# Minibinder design against a Thermotogales rubrerythrin domain

The target is a rubrerythrin diiron-binding domain-containing protein from Thermotogales.

Target sequence: MTGRELFNIAIKVESAGYAYYSKLSEKSTGQLKEFFKELAEQEREHAKRFEELMKKYQEDQSLATWQNEEVSGYAETYAKAFIFPEIENETVPETIFGALKKAIEVEKDSIIYYNEIKQIVPDPKPIEEIINEEKEHLRKLSEKLQSEDLSTYSEGSMI

Starting minibinder: GLSFDTARDLIKKRLKERGLKVTKKNKKKVMKELFAEAEAAGPDSEDEDVKIGAYLNQFYDGDNDDNLDAMIDIIFDDDDDD

Backbone model:
């Protein structure tokens, strides 16, 4: 895959995350609805930020070469093994526990993938900012999963 | 260049030319038309509309309406006409 193709997968990851969190928000009420809505909006913003970076790289002749060259490394392998299956799997788990577990795995996989993308882009700092925001998502999701209130509500019901 | 901004502008232009309301449903309809035009013209077309359709198609996952909904929300800011 070329550098452009690998970077465009990041946009697809964020788009899929936006769709997933939007569905979770639509199926939820109260504080849980707002929790997923906020995550969805951050994923939407990340997709825009990745696309703006690609546009910036297209406009700078000195940076344009990387996007057309084949890039060997872990990013392509990781995308094929873990990212593409997750993007293609649009199911919403029946329980809040299942939904949060799926979200946590997706956030972990995106962080790994973005760390690999960071090493091939001309300026890694904007990618590092997004990674840090995804780590905050992971923290919030993990705390939500361990909430006693959600454990009580999520057993045997949909969100 | 090729970007979400130029794609947004093209979709809005197409809606205006056809007298269609600026709605999410109509934005999706125009986007699907751009995909079909790009597919029919092939990879070597110099047509700017075809190039924009091909650019957007890189982020589309086939017959996935949820993916298309998400693309519209991402390409168009909070000005969505819901």

All structures here are predictions, and every effect on binding is judged from them rather than measured.

## Design 1: F59H

Phe59, in the binder's third helix, rests against the target's Asn8 and Ile11. Once F59H is introduced, predicted binding becomes much weaker. Histidine reaches the same residues, but its smaller, polar ring probably suits the hydrophobic Ile11 less well. The starting design remains the parent, the best so far.

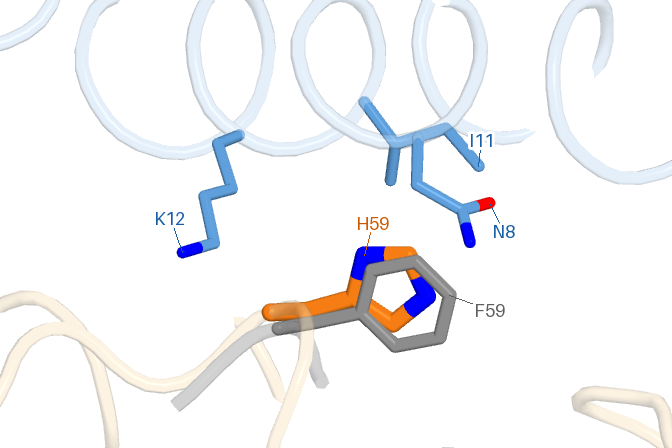
F59H beside target Asn8, Ile11 and Lys12, with the old side chain gray, the new one orange and target residues blue. Here and below, any dashes link polar atoms that lie close in one sampled model; the text goes by what most predictions agree on, which may be fewer bonds.

## Design 2: F35L

Phe35, in the binder's second helix, has no lasting contact with the target. F35L is predicted to be about indistinguishable from the parent. Leucine also stays off the interface, and binder Phe4 leaves target Ile11 at no apparent cost. The swap is not kept.

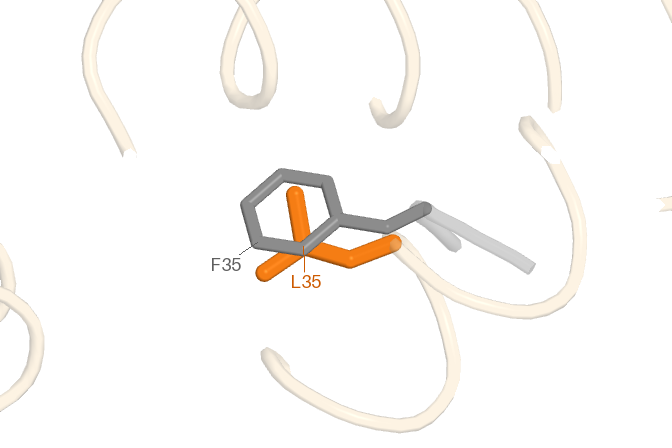
F35L, with no target residue close enough to draw.

## Design 3: Y55W + Q58K + D61N + D73N

Binder Tyr55, Gln58 and Asp73 hydrogen-bond to target Glu51, Asn8 and Tyr18 respectively, while Asp61 grazes target Lys12, Ile87 and Glu88. This design is expected to bind far less avidly than the parent, which stays. It cannot be placed reliably on the target. Disturbing three hydrogen-bonding side chains may be too much, but no single swap can be blamed.

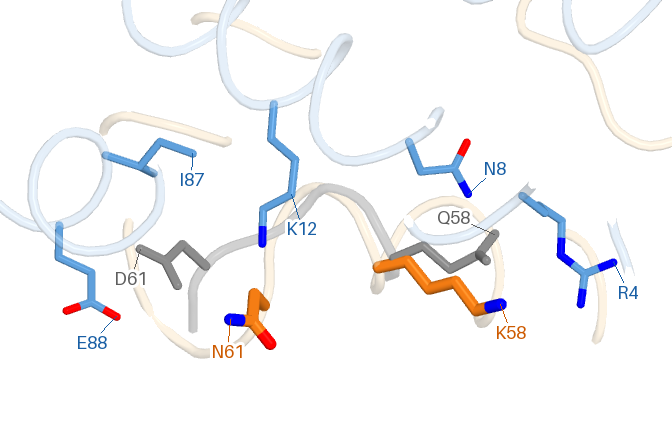
D61N and Q58K, laid onto the parent's pose, near target Arg4, Asn8, Lys12, Ile87 and Glu88.

## Design 4: L2P + D66L

Binder Leu2 brushes target Gln58. Asp66, in the binder's fourth helix, forms a salt bridge with target Lys23 but lies near the like-charged Glu90. Modelling gives essentially unaltered binding, and neither swap is kept. Pro2 makes no stable contact, Leu66 just reaches target Ala19, and Phe4 again leaves Ile11. Relief from repulsion may offset the lost salt bridge.

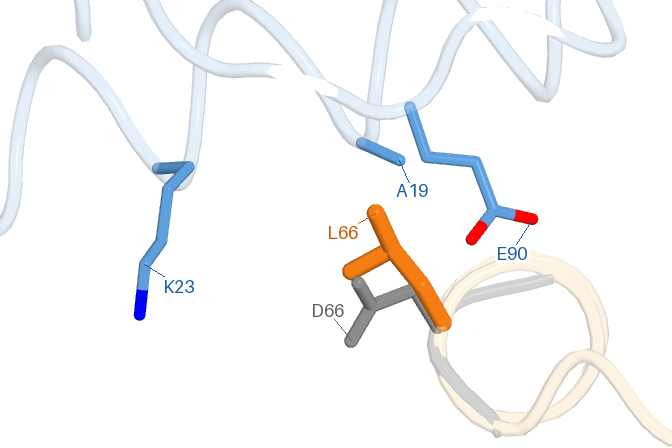
D66L near target Ala19, Lys23 and Glu90.

## Design 5: Y55D + F59L + D61E + I74V

These swaps replace the binder's partners for target Glu51 (Tyr55), Asn8 and Ile11 (Phe59), and Ser15, Arg44 and Ala47 (Ile74), plus the peripheral Asp61. With all four made, predicted binding is severely compromised, and they are dropped. No dependable pose emerges. Two hydrophobic side chains shrink and an acid is introduced where Glu51 had a partner, and any of these could contribute.

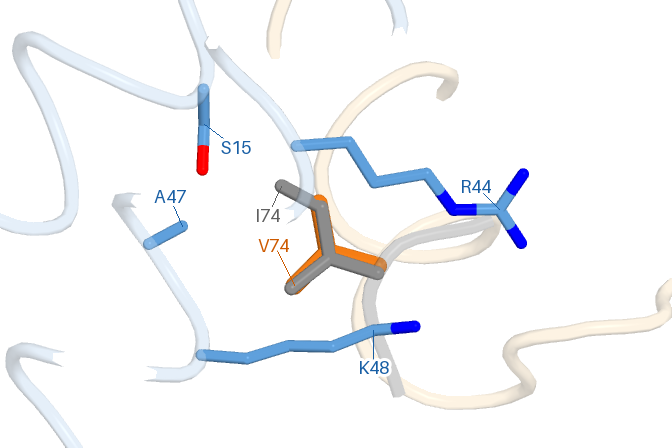
I74V near target Ser15, Arg44, Ala47 and Lys48.

## Design 6: Y55D + D78E

Binder Tyr55 hydrogen-bonds to target Glu51, and Asp78, in the binder's tail, pairs with target Arg44. With both swapped, the design becomes a much weaker binder in the prediction and is discarded. Its placement is uncertain. D78E preserves charge, so suspicion falls on Y55D, which removes the ring and could repel Glu51, though it is not tested alone.

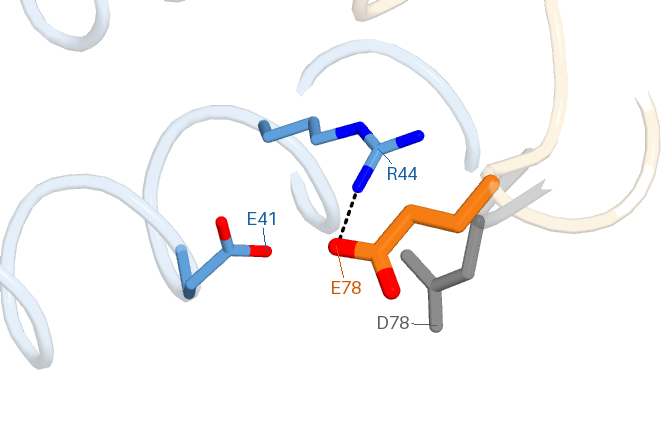
D78E near target Glu41 and Arg44.

## Design 7: L2Q + D5K + F59H + D73E

Binder Leu2 skims target Gln58, Asp5 pairs with target Lys55, Phe59 covers Asn8 and Ile11, and Asp73 bonds to Tyr18. The combination is predicted to bind far more loosely than the parent and is dropped. No trustworthy complex forms. F59H, already damaging alone, could account for this, and D5K may add repulsion from Lys55.

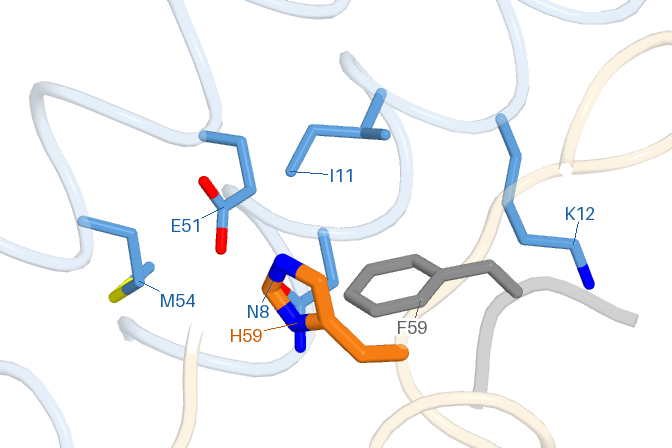
F59H, laid onto the parent's pose, near target Asn8, Ile11, Lys12, Glu51 and Met54.

## Design 8: S3I + Y55F + A70S + F76L

Binder Ser3 lies against target Lys55 and Ala70 against target Tyr18. Tyr55 bonds to Glu51, and Phe76 has a backbone hydrogen bond with target Arg44. This design is expected to bind much less avidly, so the parent stands. Its pose is unresolved. Losing the Tyr55 hydroxyl or adding polarity beside Tyr18 could matter, but the effects cannot be separated.

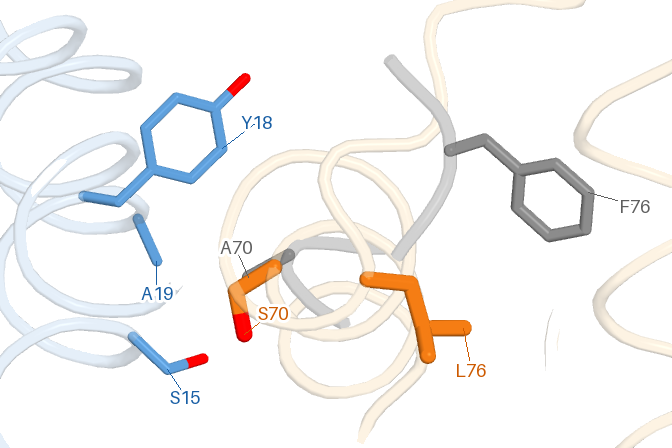
A70S and F76L, laid onto the parent's pose, near target Ser15, Tyr18 and Ala19.

## Design 9: D61E + D73H

Binder Asp61 sits in a loop at the edge of the interface, while Asp73 hydrogen-bonds to target Tyr18 and, through a backbone bond, to Arg44. Modelling shows impaired binding, and the pair is rejected. Glu61 gains a salt bridge with target Lys12 and touches Ile87, but approaches the acidic Glu88. His73 keeps the Arg44 bond and still touches Tyr18, without hydrogen-bonding to it. That loss or the repulsion may outweigh the new bridge.

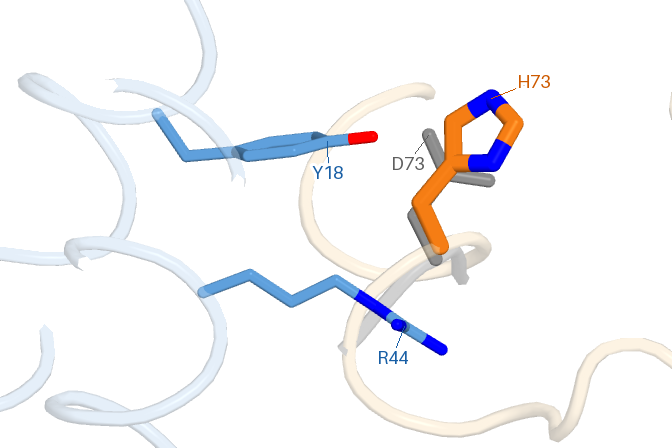
D73H beside target Tyr18 and Arg44.

## Design 10: S3Y

Ser3, near the binder's N-terminus, leans on target Lys55. With S3Y, predicted binding is compromised, so serine stays. Tyrosine keeps that contact and adds a hydrogen bond to target Gln58, but binder Tyr55 loses its bond to target Glu51. The exchange suggests that the Glu51 bond is worth more.

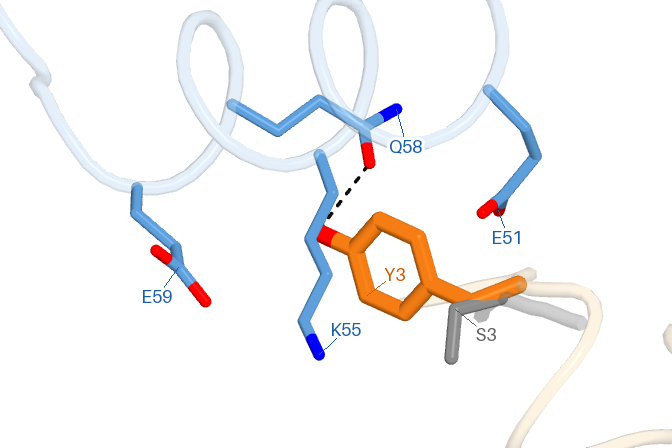
S3Y near target Glu51, Lys55, Gln58 and Glu59.

## Design 11: D61H

Binder Asp61 only lightly touches target Lys12, Ile87 and Glu88. Once D61H is introduced, predicted binding is neither appreciably tighter nor weaker, and the parent is retained. His61 settles against target Ala16 and Ile87, binder Asn67 bonds to Glu90, and Ala70 reaches Ala19, while Phe4 leaves Ile11. These extra contacts appear to add little overall.

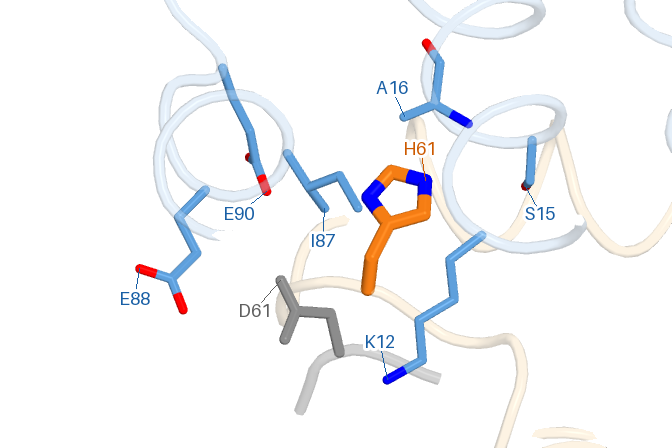
D61H near target Lys12, Ser15, Ala16, Ile87, Glu88 and Glu90.

## Design 12: F35L + N57S

Neither Phe35 nor Asn57, in the binder's second and third helices, holds a contact with the target. The pair is predicted to bind more tightly and becomes the parent. Both new residues stay off the interface, but binder Tyr55 now also rests on target Met54, and Phe4 leaves Ile11. Since F35L alone was neutral, Ser57 probably contributes, alone or with Leu35, perhaps by adjusting how the third helix sits.

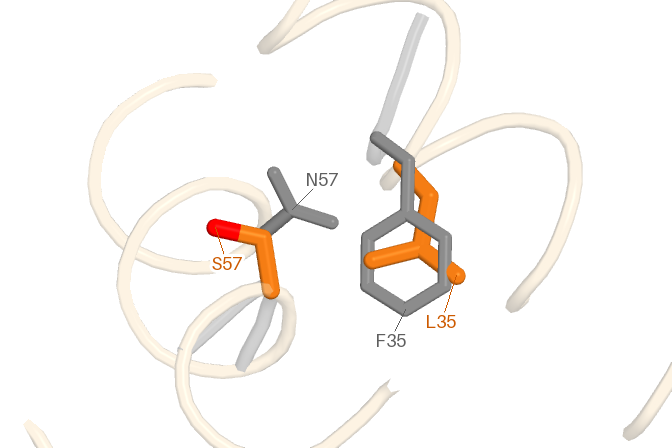
F35L and N57S, with no target residue close enough to draw.

## Design 13: Y60V

Tyr60, in the loop after the binder's third helix, makes no persistent target contact. The binder with Y60V is expected to bind more avidly and becomes the parent. Valine does not engage the target either, so the contacts leave this gain unexplained.

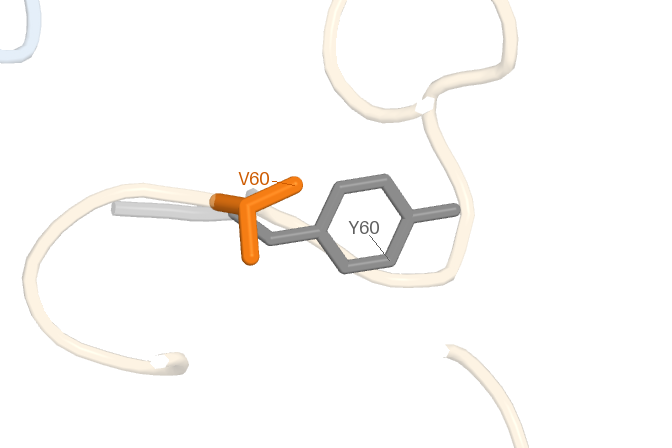
Y60V, with no target residue close enough to draw.

## Design 14: N67Q

Asn67, in the binder's fourth helix, just grazes target Ser15. Modelling of N67Q gives roughly unaltered binding, and the swap is set aside. The longer amide brushes target Lys12, Ile87 and Glu90, apparently too lightly to matter.

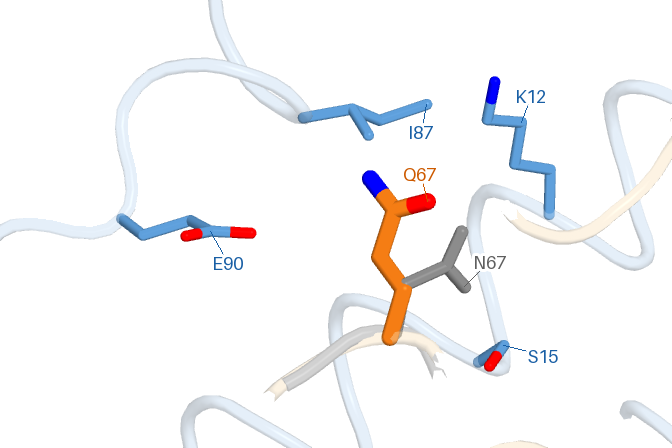
N67Q near target Lys12, Ser15, Ile87 and Glu90.

## Design 15: F59E

Binder Phe59 still covers target Asn8 and Ile11. If it is swapped for glutamate, binding is predicted to suffer, so phenylalanine stays. Glu59 touches both residues but brings a charge to a partly hydrophobic patch. As with histidine, reaching the patch seems insufficient without a nonpolar surface.

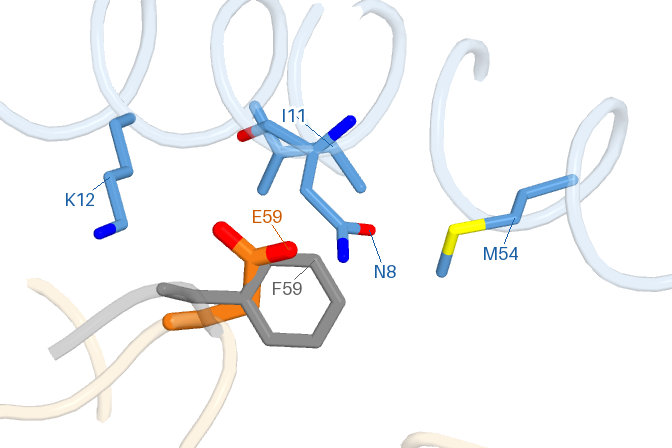
F59E near target Asn8, Ile11, Lys12 and Met54.

## Design 16: Q58Y + A70N

Binder Gln58 hydrogen-bonds to target Asn8, and Ala70 sits against target Tyr18. Once both are swapped, predicted binding becomes far weaker, and neither swap is kept. Tyr58 touches Asn8 without the hydrogen bond, Asn70 contacts Tyr18 and Ala19, and binder Ile74 loses target Arg44. The bulkier side chains may keep the helices from seating properly.

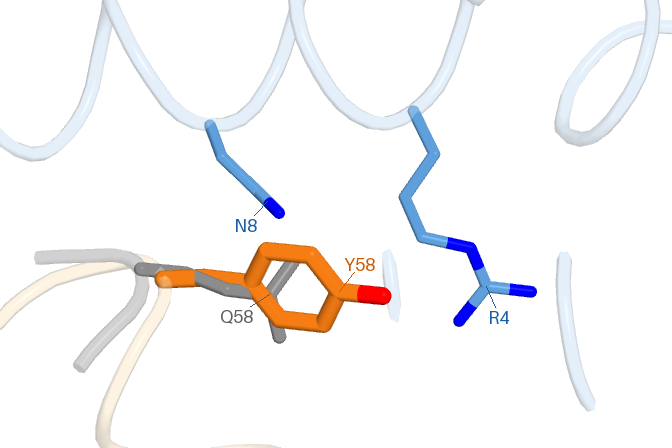
Q58Y near target Arg4 and Asn8.

## Design 17: Q58N + D66L + N67Q + D77M

Binder Gln58 bonds to target Asn8, Asp66 lies between target Lys23 and Glu90, and Asn67 grazes Ser15. Asp77, initially paired with target Lys48, now only skims it and Arg44. This design is predicted to bind more tightly and replaces the parent.

Asn58 touches Asn8 without a hydrogen bond, and Gln67 brushes Glu90. Leu66 nestles against target Ala19, Lys23 and Glu90, while Met77 lies along Arg44, Glu45 and Lys48. Both nonpolar side chains plausibly cover the hydrocarbon stems of charged residues, but no swap can be credited individually.

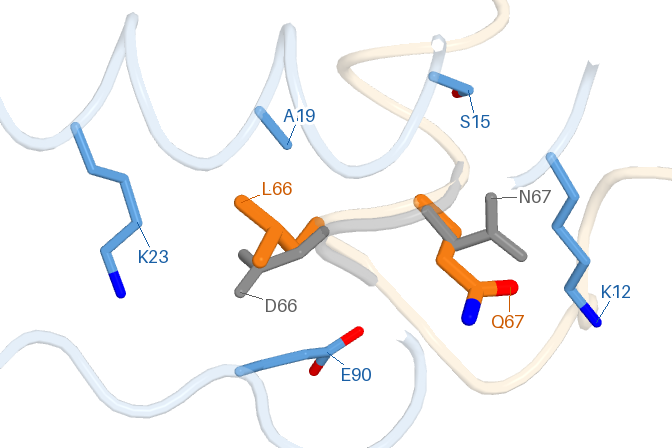
D66L and N67Q near target Lys12, Ser15, Ala19, Lys23 and Glu90.

## The best design

Design 17 is best overall, carrying F35L + N57S + Q58N + Y60V + D66L + N67Q + D77M. It has a confidently modelled interface and is predicted to bind far better than the start.

Final sequence: GLSFDTARDLIKKRLKERGLKVTKKNKKKVMKELLAEAEAAGPDSEDEDVKIGAYLSNFVDGDNDLQLDAMIDIIFMDDDDD

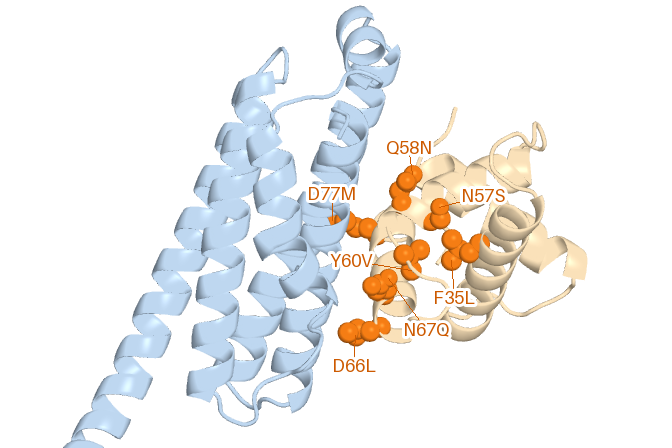
The final complex, with the target pale blue, the binder pale orange and side chains that differ from the start as orange spheres.

## What the target wants

On the binder's third helix, the predictions favor phenylalanine at 59, over target Asn8, Ile11 and Met54, and tyrosine at 55, bonded to Glu51 and resting on Met54. Position 58 accepts a compact amide, and its hydrogen bond to Asn8 appears dispensable.

On the fourth helix, they favor keeping a small Ala70 and a hydrogen-bonding Asp73 at target Tyr18, with Ile74 against Ser15, Arg44 and Ala47, though these were only swapped in combinations. Leucine at 66 and methionine at 77 suit patches of mixed charge in the best design. Binder Ser3, Phe4 and Asn64 complete the interface at target Lys55, Glu51 and Glu90, and residues away from it, such as Val60, can also help.

The predictions disfavor polar or charged residues at 59, a bulky ring at 3, enlarging 58 and 70 together, and changes that break the bonds to target Glu51 or Tyr18.